A helical minibinder against an acidic loop surface

The target is a glucosidase 2 subunit beta-like protein from Scleractinia, the stony corals, or possibly one domain of it: MAAFQCMSRVKYFSLVFLLLRLFSSYVASASSIRGVAVTMLPFYDPAKDFTCLDGSLSVPFSSVNDDYCDCADGTDEPGTSACSDGKYHCTNAGFRPLNIPSSRVNDGICDCCDGSDEYDSAANCPNTCKELYKELYQKQREEAEVEKQVSECSLLCNQSRVLHHAIHC

The starting design is a minibinder of 75 residues: DDAAFEAKKEYILARIATLIEESPYKSKKEFRKILEAMMREAGFNHEQTKEVEKEFNRIYRIFRYKKNAAAAAAQ

Predicted starting complex, target first:
């Protein structure tokens, strides 16, 4: 009785894990364009011609990130340095997003904490985003604690003036 | 024909690469204007122009990388 119920639950969990794995792999491989924020991905449909975001020109989708600047606004090259006025989006997962001039893509300088701006250069750009977040959070906590202690000291100093006690602030 | 285009392309790209090394103070935009003039003189069509400009962008990106690496080493 118990062995049959255990085997049924193991088969169910295995099927669920398999389905979750297949779904996760499919989503991951279908949904990224280099240098494009997730919120902007609907404008970059591989099944259609690409239209410059200012509406000025339409090109085959194969022209997106092909290292030739078609759009005056630079939106056909979000992941290369081909356009003079282009922008590259650093996702910086675990920290905060950053937009950089696309001229800095593959220029040998690590501008994104996730290292994504140097994908085809000899620069070694490690992902430091989690470390940066931890440092920022720790600094903010320390500053808030100091401000709390200063406020408590000011309150005690005001009470001390009434009670004639020596409290150092 | 394709052989004539490839020979002109190689000549133009070698020429622009030399100019980049000789004139490091010029901007990418200035070099692109020189490249475009050479391609117009050679009679390149749009597809030929696009192919050559992709190679120019790669050449200039390598130049920028080397320049930045040299500046970092000088620190």
């Amino acid at each position: 009785m118990a062995a049959f119920q255990c085997m049924s639950r193991v088969k169910y969990f295995s099927l669920v894990f398999l389905l979750l794995r297949l779904f996760s792999s499919y989503v991951a491989s279908a949904s990224s364009i280099r240098g494009v924020a997730v919120t902007m991905l609907p404008f970059y449909d591989p099944a259609k011609d690409f239209t410059c975001l200012d509406g000025s020109l339409s090109v085959p989708f194969s022209s997106v990130n092909d290292d030739y600047c078609d759009c005056a606004d630079g939106t056909d090259e979000p992941g290369t340095s081909a356009c003079s006025d282009g922008k590259y989006h650093c996702t910086n997962a675990g920290f905060r997003p950053l937009n950089i001039p696309s001229s800095r893509v593959n220029d040998g300088i690590c501008d994104c904490c996730d290292g994504s701006d140097e994908y085809d250069s000899a620069a070694n750009c490690p992902n430091t985003c989690k470390e940066l977040y931890k440092e920022l959070y720790q600094k903010q906590r320390e500053e808030a604690e100091v401000e709390k202690q200063v406020s408590e000291c000011s309150l005690l100093c005001n009470q001390s003036r009434v009670l004639h006690h020596a409290i150092h602030c | 024909d394709d052989a004539a285009f490839e020979a002109k392309k190689e000549y133009i790209l070698a020429r622009i690469a030399t100019l980049i090394e000789e004139s490091p103070y010029k901007s990418k935009k200035e070099f692109r204007k020189i490249l475009e003039a050479m391609m117009r003189e050679a009679g390149f069509n749009h597809e030929q122009t696009k192919e050559v400009e992709k190679e120019f962008n790669r050449i200039y990106r390598i130049f920028r990388y080397k320049k930045n690496a040299a500046a970092a080493a000088a620190q």

The site is made mostly of loops. On the target, Asp66, Asp67 and Tyr68 form one patch and Val105 to Ile109 another, with Ser81, Ala82 and Ser121 also within the binder's reach. All structures and binding outcomes described here are computational estimates, and none has been measured.

The binder engages mainly through its third helix. Its Lys50 and Lys54 form salt bridges with target Asp66 and, along with its Glu53, pack against target Tyr68. Binder Asn57 hydrogen-bonds to the backbone of target Asp67, while Arg61 pairs with that residue's carboxylate. Farther along the helix, Tyr65 and Asn68 meet the target around Asp107. From the second helix, Lys28 bonds to the backbone of target Ser81. Every mutation below is made in the binder, on the best design so far.

The variant R61Q ranks far lower than the starting design. Arg61 forms a salt bridge with target Asp67 and lies against target Asn106, whereas the glutamine variant cannot be placed with confidence. Glutamine is polar but neutral, so the lost charge pairing is a likely cause.

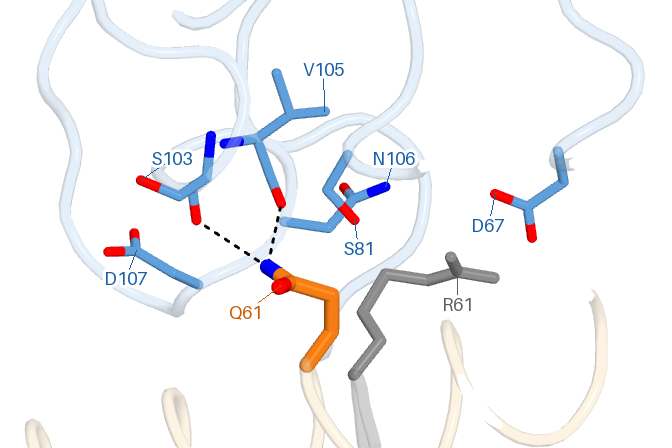
R61Q near target Asp67, Asn106 and Asp107, with the old side chain in gray, the new one in orange and target residues in blue. Only one of the repeated predictions is pictured each time, with dashes for its possible hydrogen bonds; the text follows the consensus of the predictions, so the two can differ.

With N68H, the modelled interface deteriorates sharply. Binder Asn68 hydrogen-bonds to the backbone of target Asp107 and rests on target Ile109. Histidine leaves no reliable bound arrangement, perhaps because its bulkier ring cannot reproduce the geometry of the small amide.

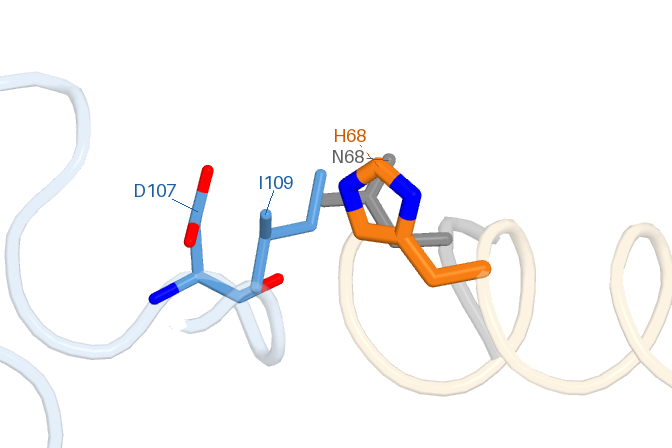
N68H beside target Asp107 and Ile109.

The combination K50A+E53R+R61Q+N68L is computed to be strongly unfavorable. It removes the side chains that bond to target Asp66, Asp67 and Asp107, reverses a charge beside target Tyr68, and yields no dependable complex. R61Q is very damaging by itself, so little can be learned about its companions.

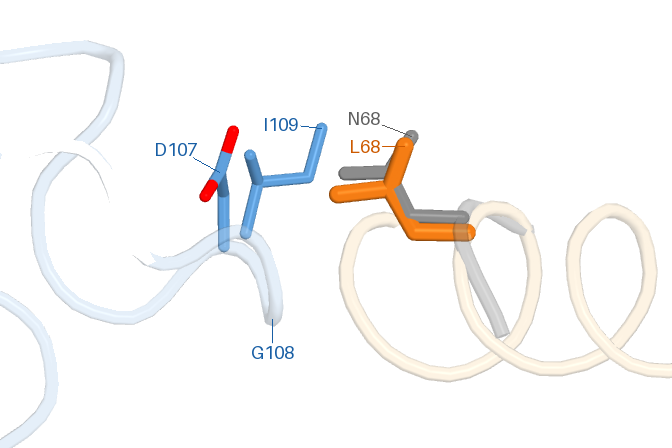
N68L near target Asp107, Gly108 and Ile109, with the variant overlaid on the earlier design's pose.

E53V ranks higher and becomes the best design so far. Valine packs on target Tyr68 as glutamate did, and binder Lys54 gains a hydrogen bond to the backbone of target Asp66. A small hydrophobic group plausibly suits the aromatic ring while removing a negative charge from the approach to an acidic loop.

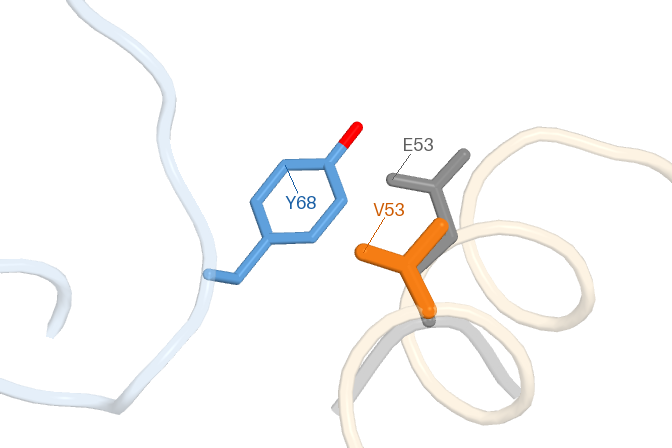
E53V beside target Tyr68.

R61K ranks far lower. Lysine lies against target Asn106 but does not form arginine's salt bridge with target Asp67. Binder Arg64 also loses a salt bridge, and binder Asn68 a hydrogen bond, to target Asp107. Positive charge alone appears insufficient here: the pairing may need the reach and the broad, planar hydrogen-bonding group of arginine.

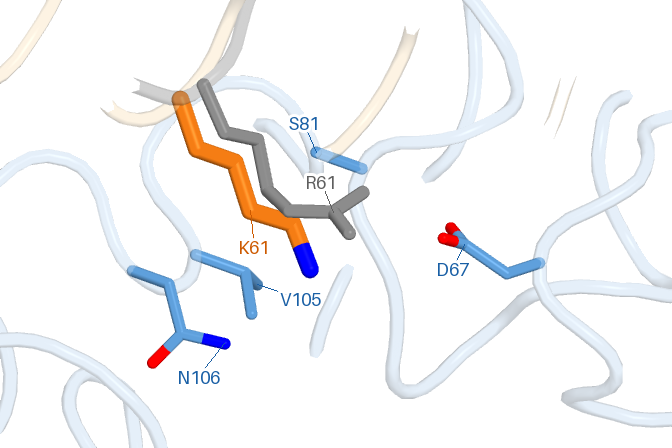
R61K near target Asp67, Ser81, Val105 and Asn106.

Y65F leaves the ranking about where it was and is not kept. Phenylalanine preserves tyrosine's packing on target Gly108 and Ser121 to Ala123, though not on Asp107, so the hydroxyl seems dispensable. Binder Lys54 loses its backbone bond to target Asp66, which suggests that this bond is not decisive either.

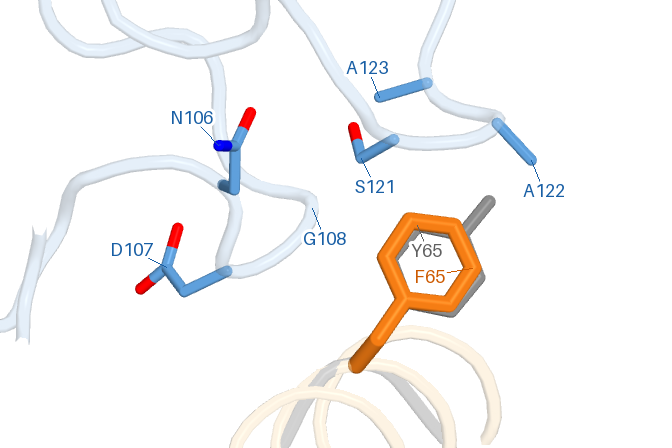
Y65F among target Asp107, Gly108 and Ser121 to Ala123.

Y65V improves the modelled interface and is carried forward. Where tyrosine spreads across target Asp107, Gly108 and Ser121 to Ala123, valine packs only on Asp107, and binder Asn68 gives up a hydrogen bond to that aspartate. These contacts do not explain the gain, although a compact side chain may be easier to seat against the loop.

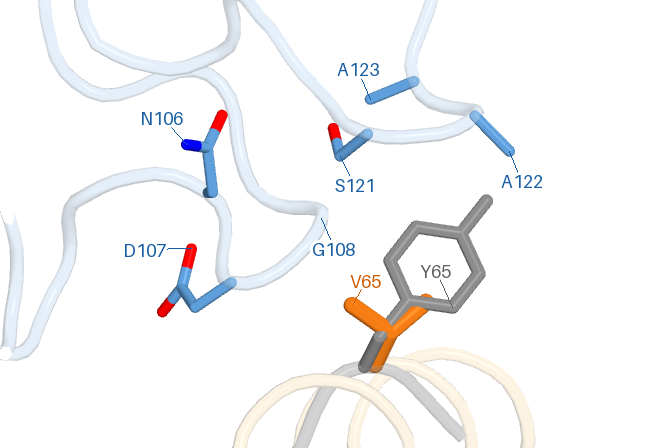
Y65V among target Asp107, Gly108 and Ser121 to Ala123.

E47A is computed to be roughly neutral and is not adopted. Neither glutamate nor alanine at this third-helix position makes steady contact with the target. Binder Asn68 recovers its hydrogen bond to target Asp107, with no evident benefit.

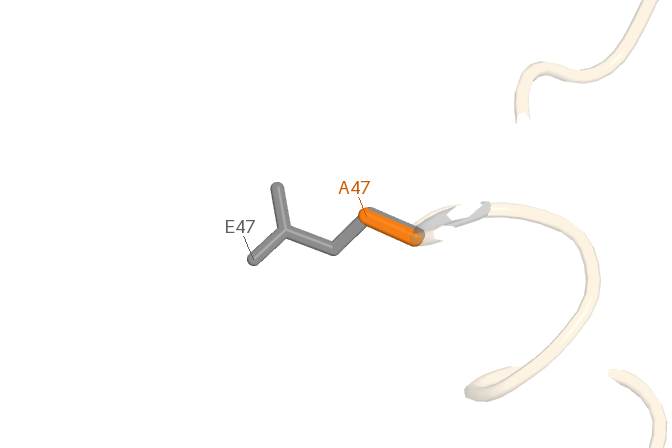
E47A, with no target residue close enough to be drawn.

The variant A4E+A37G+R64N+K66R ranks higher, and all four mutations enter the best design so far. Binder positions 4, 37 and 66, in the first, second and third helices respectively, have no steady target contact before or after. Position 64 only grazes target Asp107, as either arginine or asparagine. The contacts offer no explanation, and no single mutation can be credited.

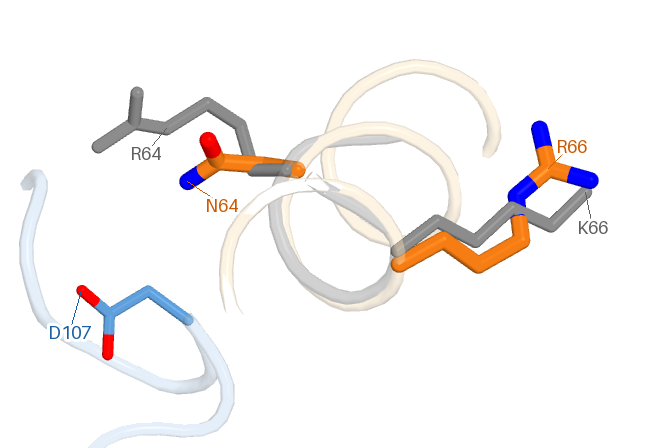
R64N and K66R, shown with target Asp107.

K50R+V53L+N57L+R61Y causes the modelled interface to deteriorate severely, leaving no trustworthy placement. It alters the side chains facing target Asp66 and Tyr68, removes the amide that bonds to the backbone of target Asp67, and takes away that aspartate's salt-bridge partner. The individual effects cannot be separated in this variant.

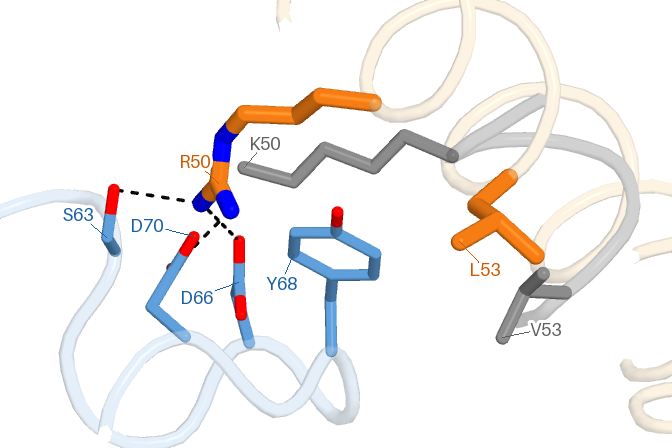
K50R and V53L near target Ser63, Asp66, Tyr68 and Asp70.

R61Y alone also ranks far lower, again without a well-defined complex. Tyrosine is large and can donate a hydrogen bond, but it cannot replace arginine's ionic pairing with target Asp67. This mutation could by itself account for the preceding result.

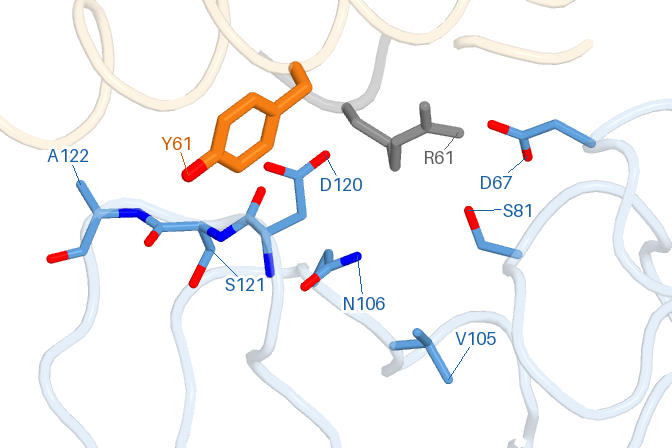
R61Y near target Asp67, Ser81, Asn106 and Ser121.

V53I+R58G+R61K+N68R is computed to be highly unfavorable. Binder Ile53 still packs on target Tyr68, while Gly58 loses arginine's slight contact with target Asp67. Binder Lys61 bonds to target Ser81 and the Val105 backbone instead of pairing with Asp67. Binder Arg68 trades asparagine's backbone bond for salt bridges with target Asp107 and Asp111, but comes close to the like-charged target Arg104.

The binder also shifts, gaining contacts through its second helix while its Lys54 loses the salt bridge with target Asp66. The new bonds apparently do not compensate for those lost, and R61K is already known to be costly alone.

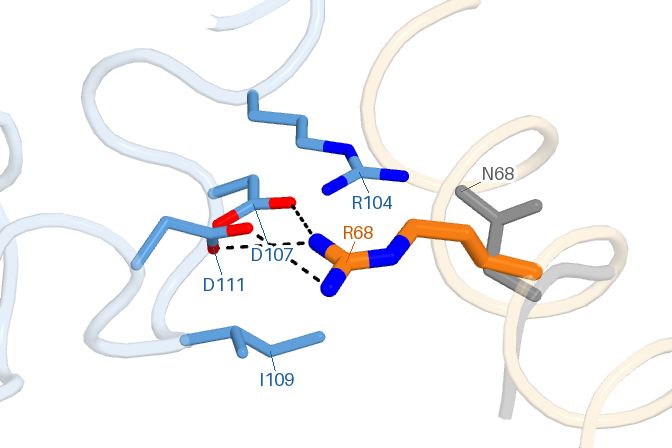
N68R near target Arg104, Asp107, Ile109 and Asp111, with the old binder overlaid on the new pose.

N64S ranks lower. Serine, like asparagine, only brushes target Asp107, so the contacts do not reveal why the two differ.

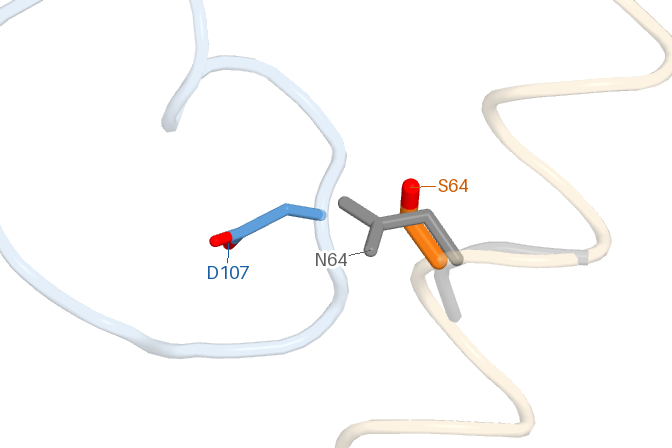
N64S beside target Asp107.

K50I makes the modelled interface deteriorate markedly. Isoleucine keeps lysine's packing on target Tyr68 but cannot form its salt bridge with target Asp66, and binder His46 loses its own contact with Tyr68. Lysine seems to serve two purposes here, offering its hydrocarbon stem to the ring and its charged tip to the aspartate.

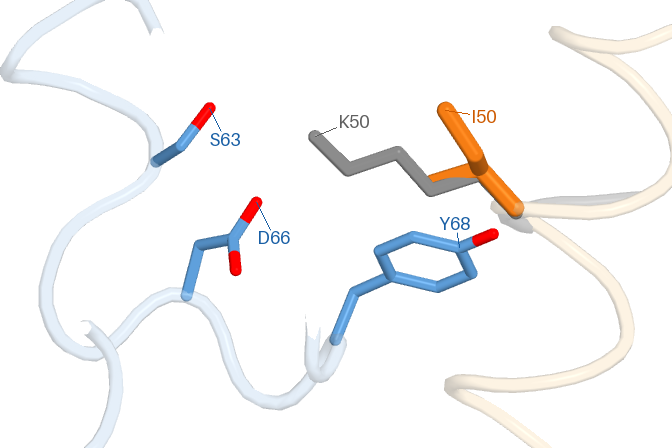
K50I near target Ser63, Asp66 and Tyr68.

H46L+K50R+N64S+V65L ranks far lower. Binder Leu46 lacks histidine's packing on target Tyr68. Binder Arg50 keeps the contacts of lysine and adds a salt bridge with target Asp70, Ser64 remains marginal, and Leu65 reaches target Ser121 as well as Asp107. N64S is unfavorable alone and the lost ring contact may add to the cost, but the other mutations are not tested singly.

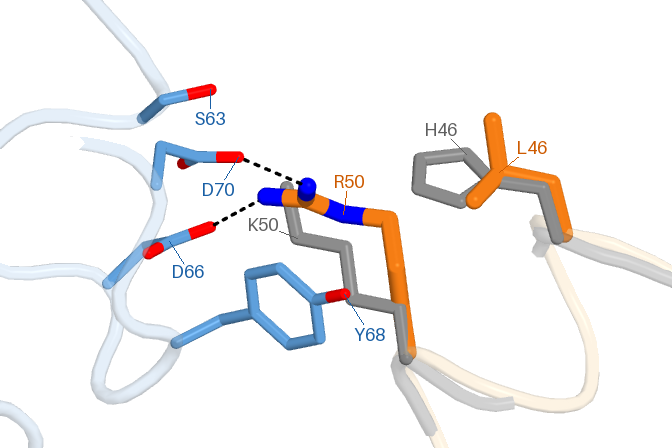
K50R and H46L near target Ser63, Asp66, Tyr68 and Asp70.

R61L is computed to be very unfavorable. Leucine rests on target Asn106, and the salt bridge with target Asp67 disappears. In the second helix, binder Lys29 gains a salt bridge with target Asp85 and binder Arg32 engages target Tyr68, but neither appears to make up for it.

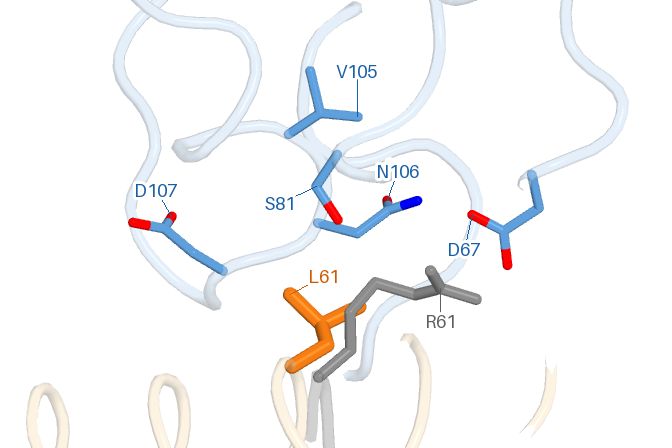
R61L near target Asp67, Ser81, Asn106 and Asp107.

With K50L, the design ranks far lower and has no convincing bound position. Like isoleucine, leucine offers hydrocarbon for target Tyr68 but no charge for target Asp66, which supports the inference that the salt bridge matters.

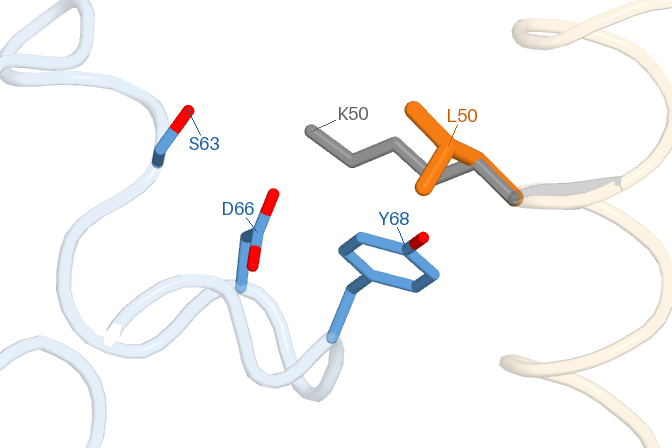
K50L near target Ser63, Asp66 and Tyr68, with the variant overlaid on the earlier design's pose.

The modelled interface deteriorates with V65S. Valine packs on target Asp107, whereas serine only skims Asn106, Asp107 and Gly108. Taken with the aromatic variants, this suggests that the position benefits from some nonpolar bulk, though less than a ring supplies.

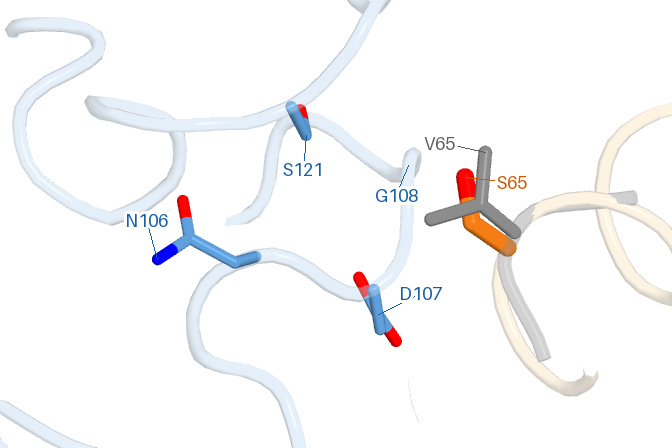
V65S near target Asn106, Asp107, Gly108 and Ser121.

The best design overall carries A4E+A37G+E53V+R64N+Y65V+K66R. It ranks far higher than the starting design, and its interface is predicted with confidence.

Its sequence is: DDAEFEAKKEYILARIATLIEESPYKSKKEFRKILEGMMREAGFNHEQTKEVVKEFNRIYRIFNVRKNAAAAAAQ

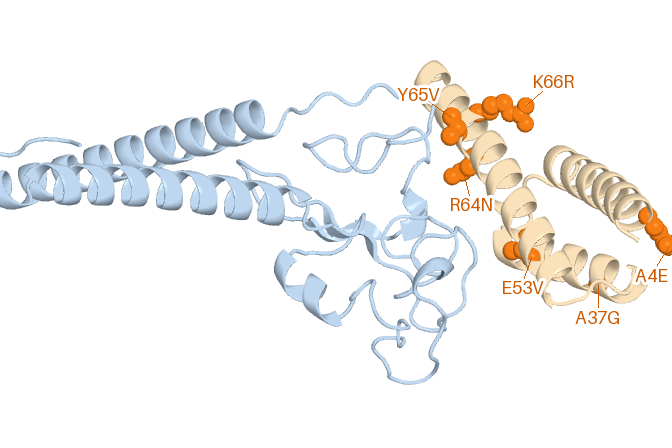
The final complex, with the target in pale blue, the binder in pale orange and side chains that differ from the start as orange spheres.

For this target, the predictions favor a helix that presents positive charges to specific aspartates. The clearest preference is for arginine at binder position 61, paired with target Asp67. Lysine at position 50 serves both target Asp66 and Tyr68, and a compact valine is preferred to glutamate at 53 and to tyrosine or serine at 65. Asparagine is favored over histidine at 68, where it meets the backbone of target Asp107, and over serine at 64, for reasons that remain unclear. Binder Lys28, His46, Lys54 and Asn57 complete the modelled interface, although none is varied alone.

The predictions argue against replacing Arg61, even with lysine, and against a purely hydrophobic side chain at position 50. They also caution against adding contacts for their own sake, since new bonds elsewhere do not rescue any variant that gives up the salt bridge with target Asp67.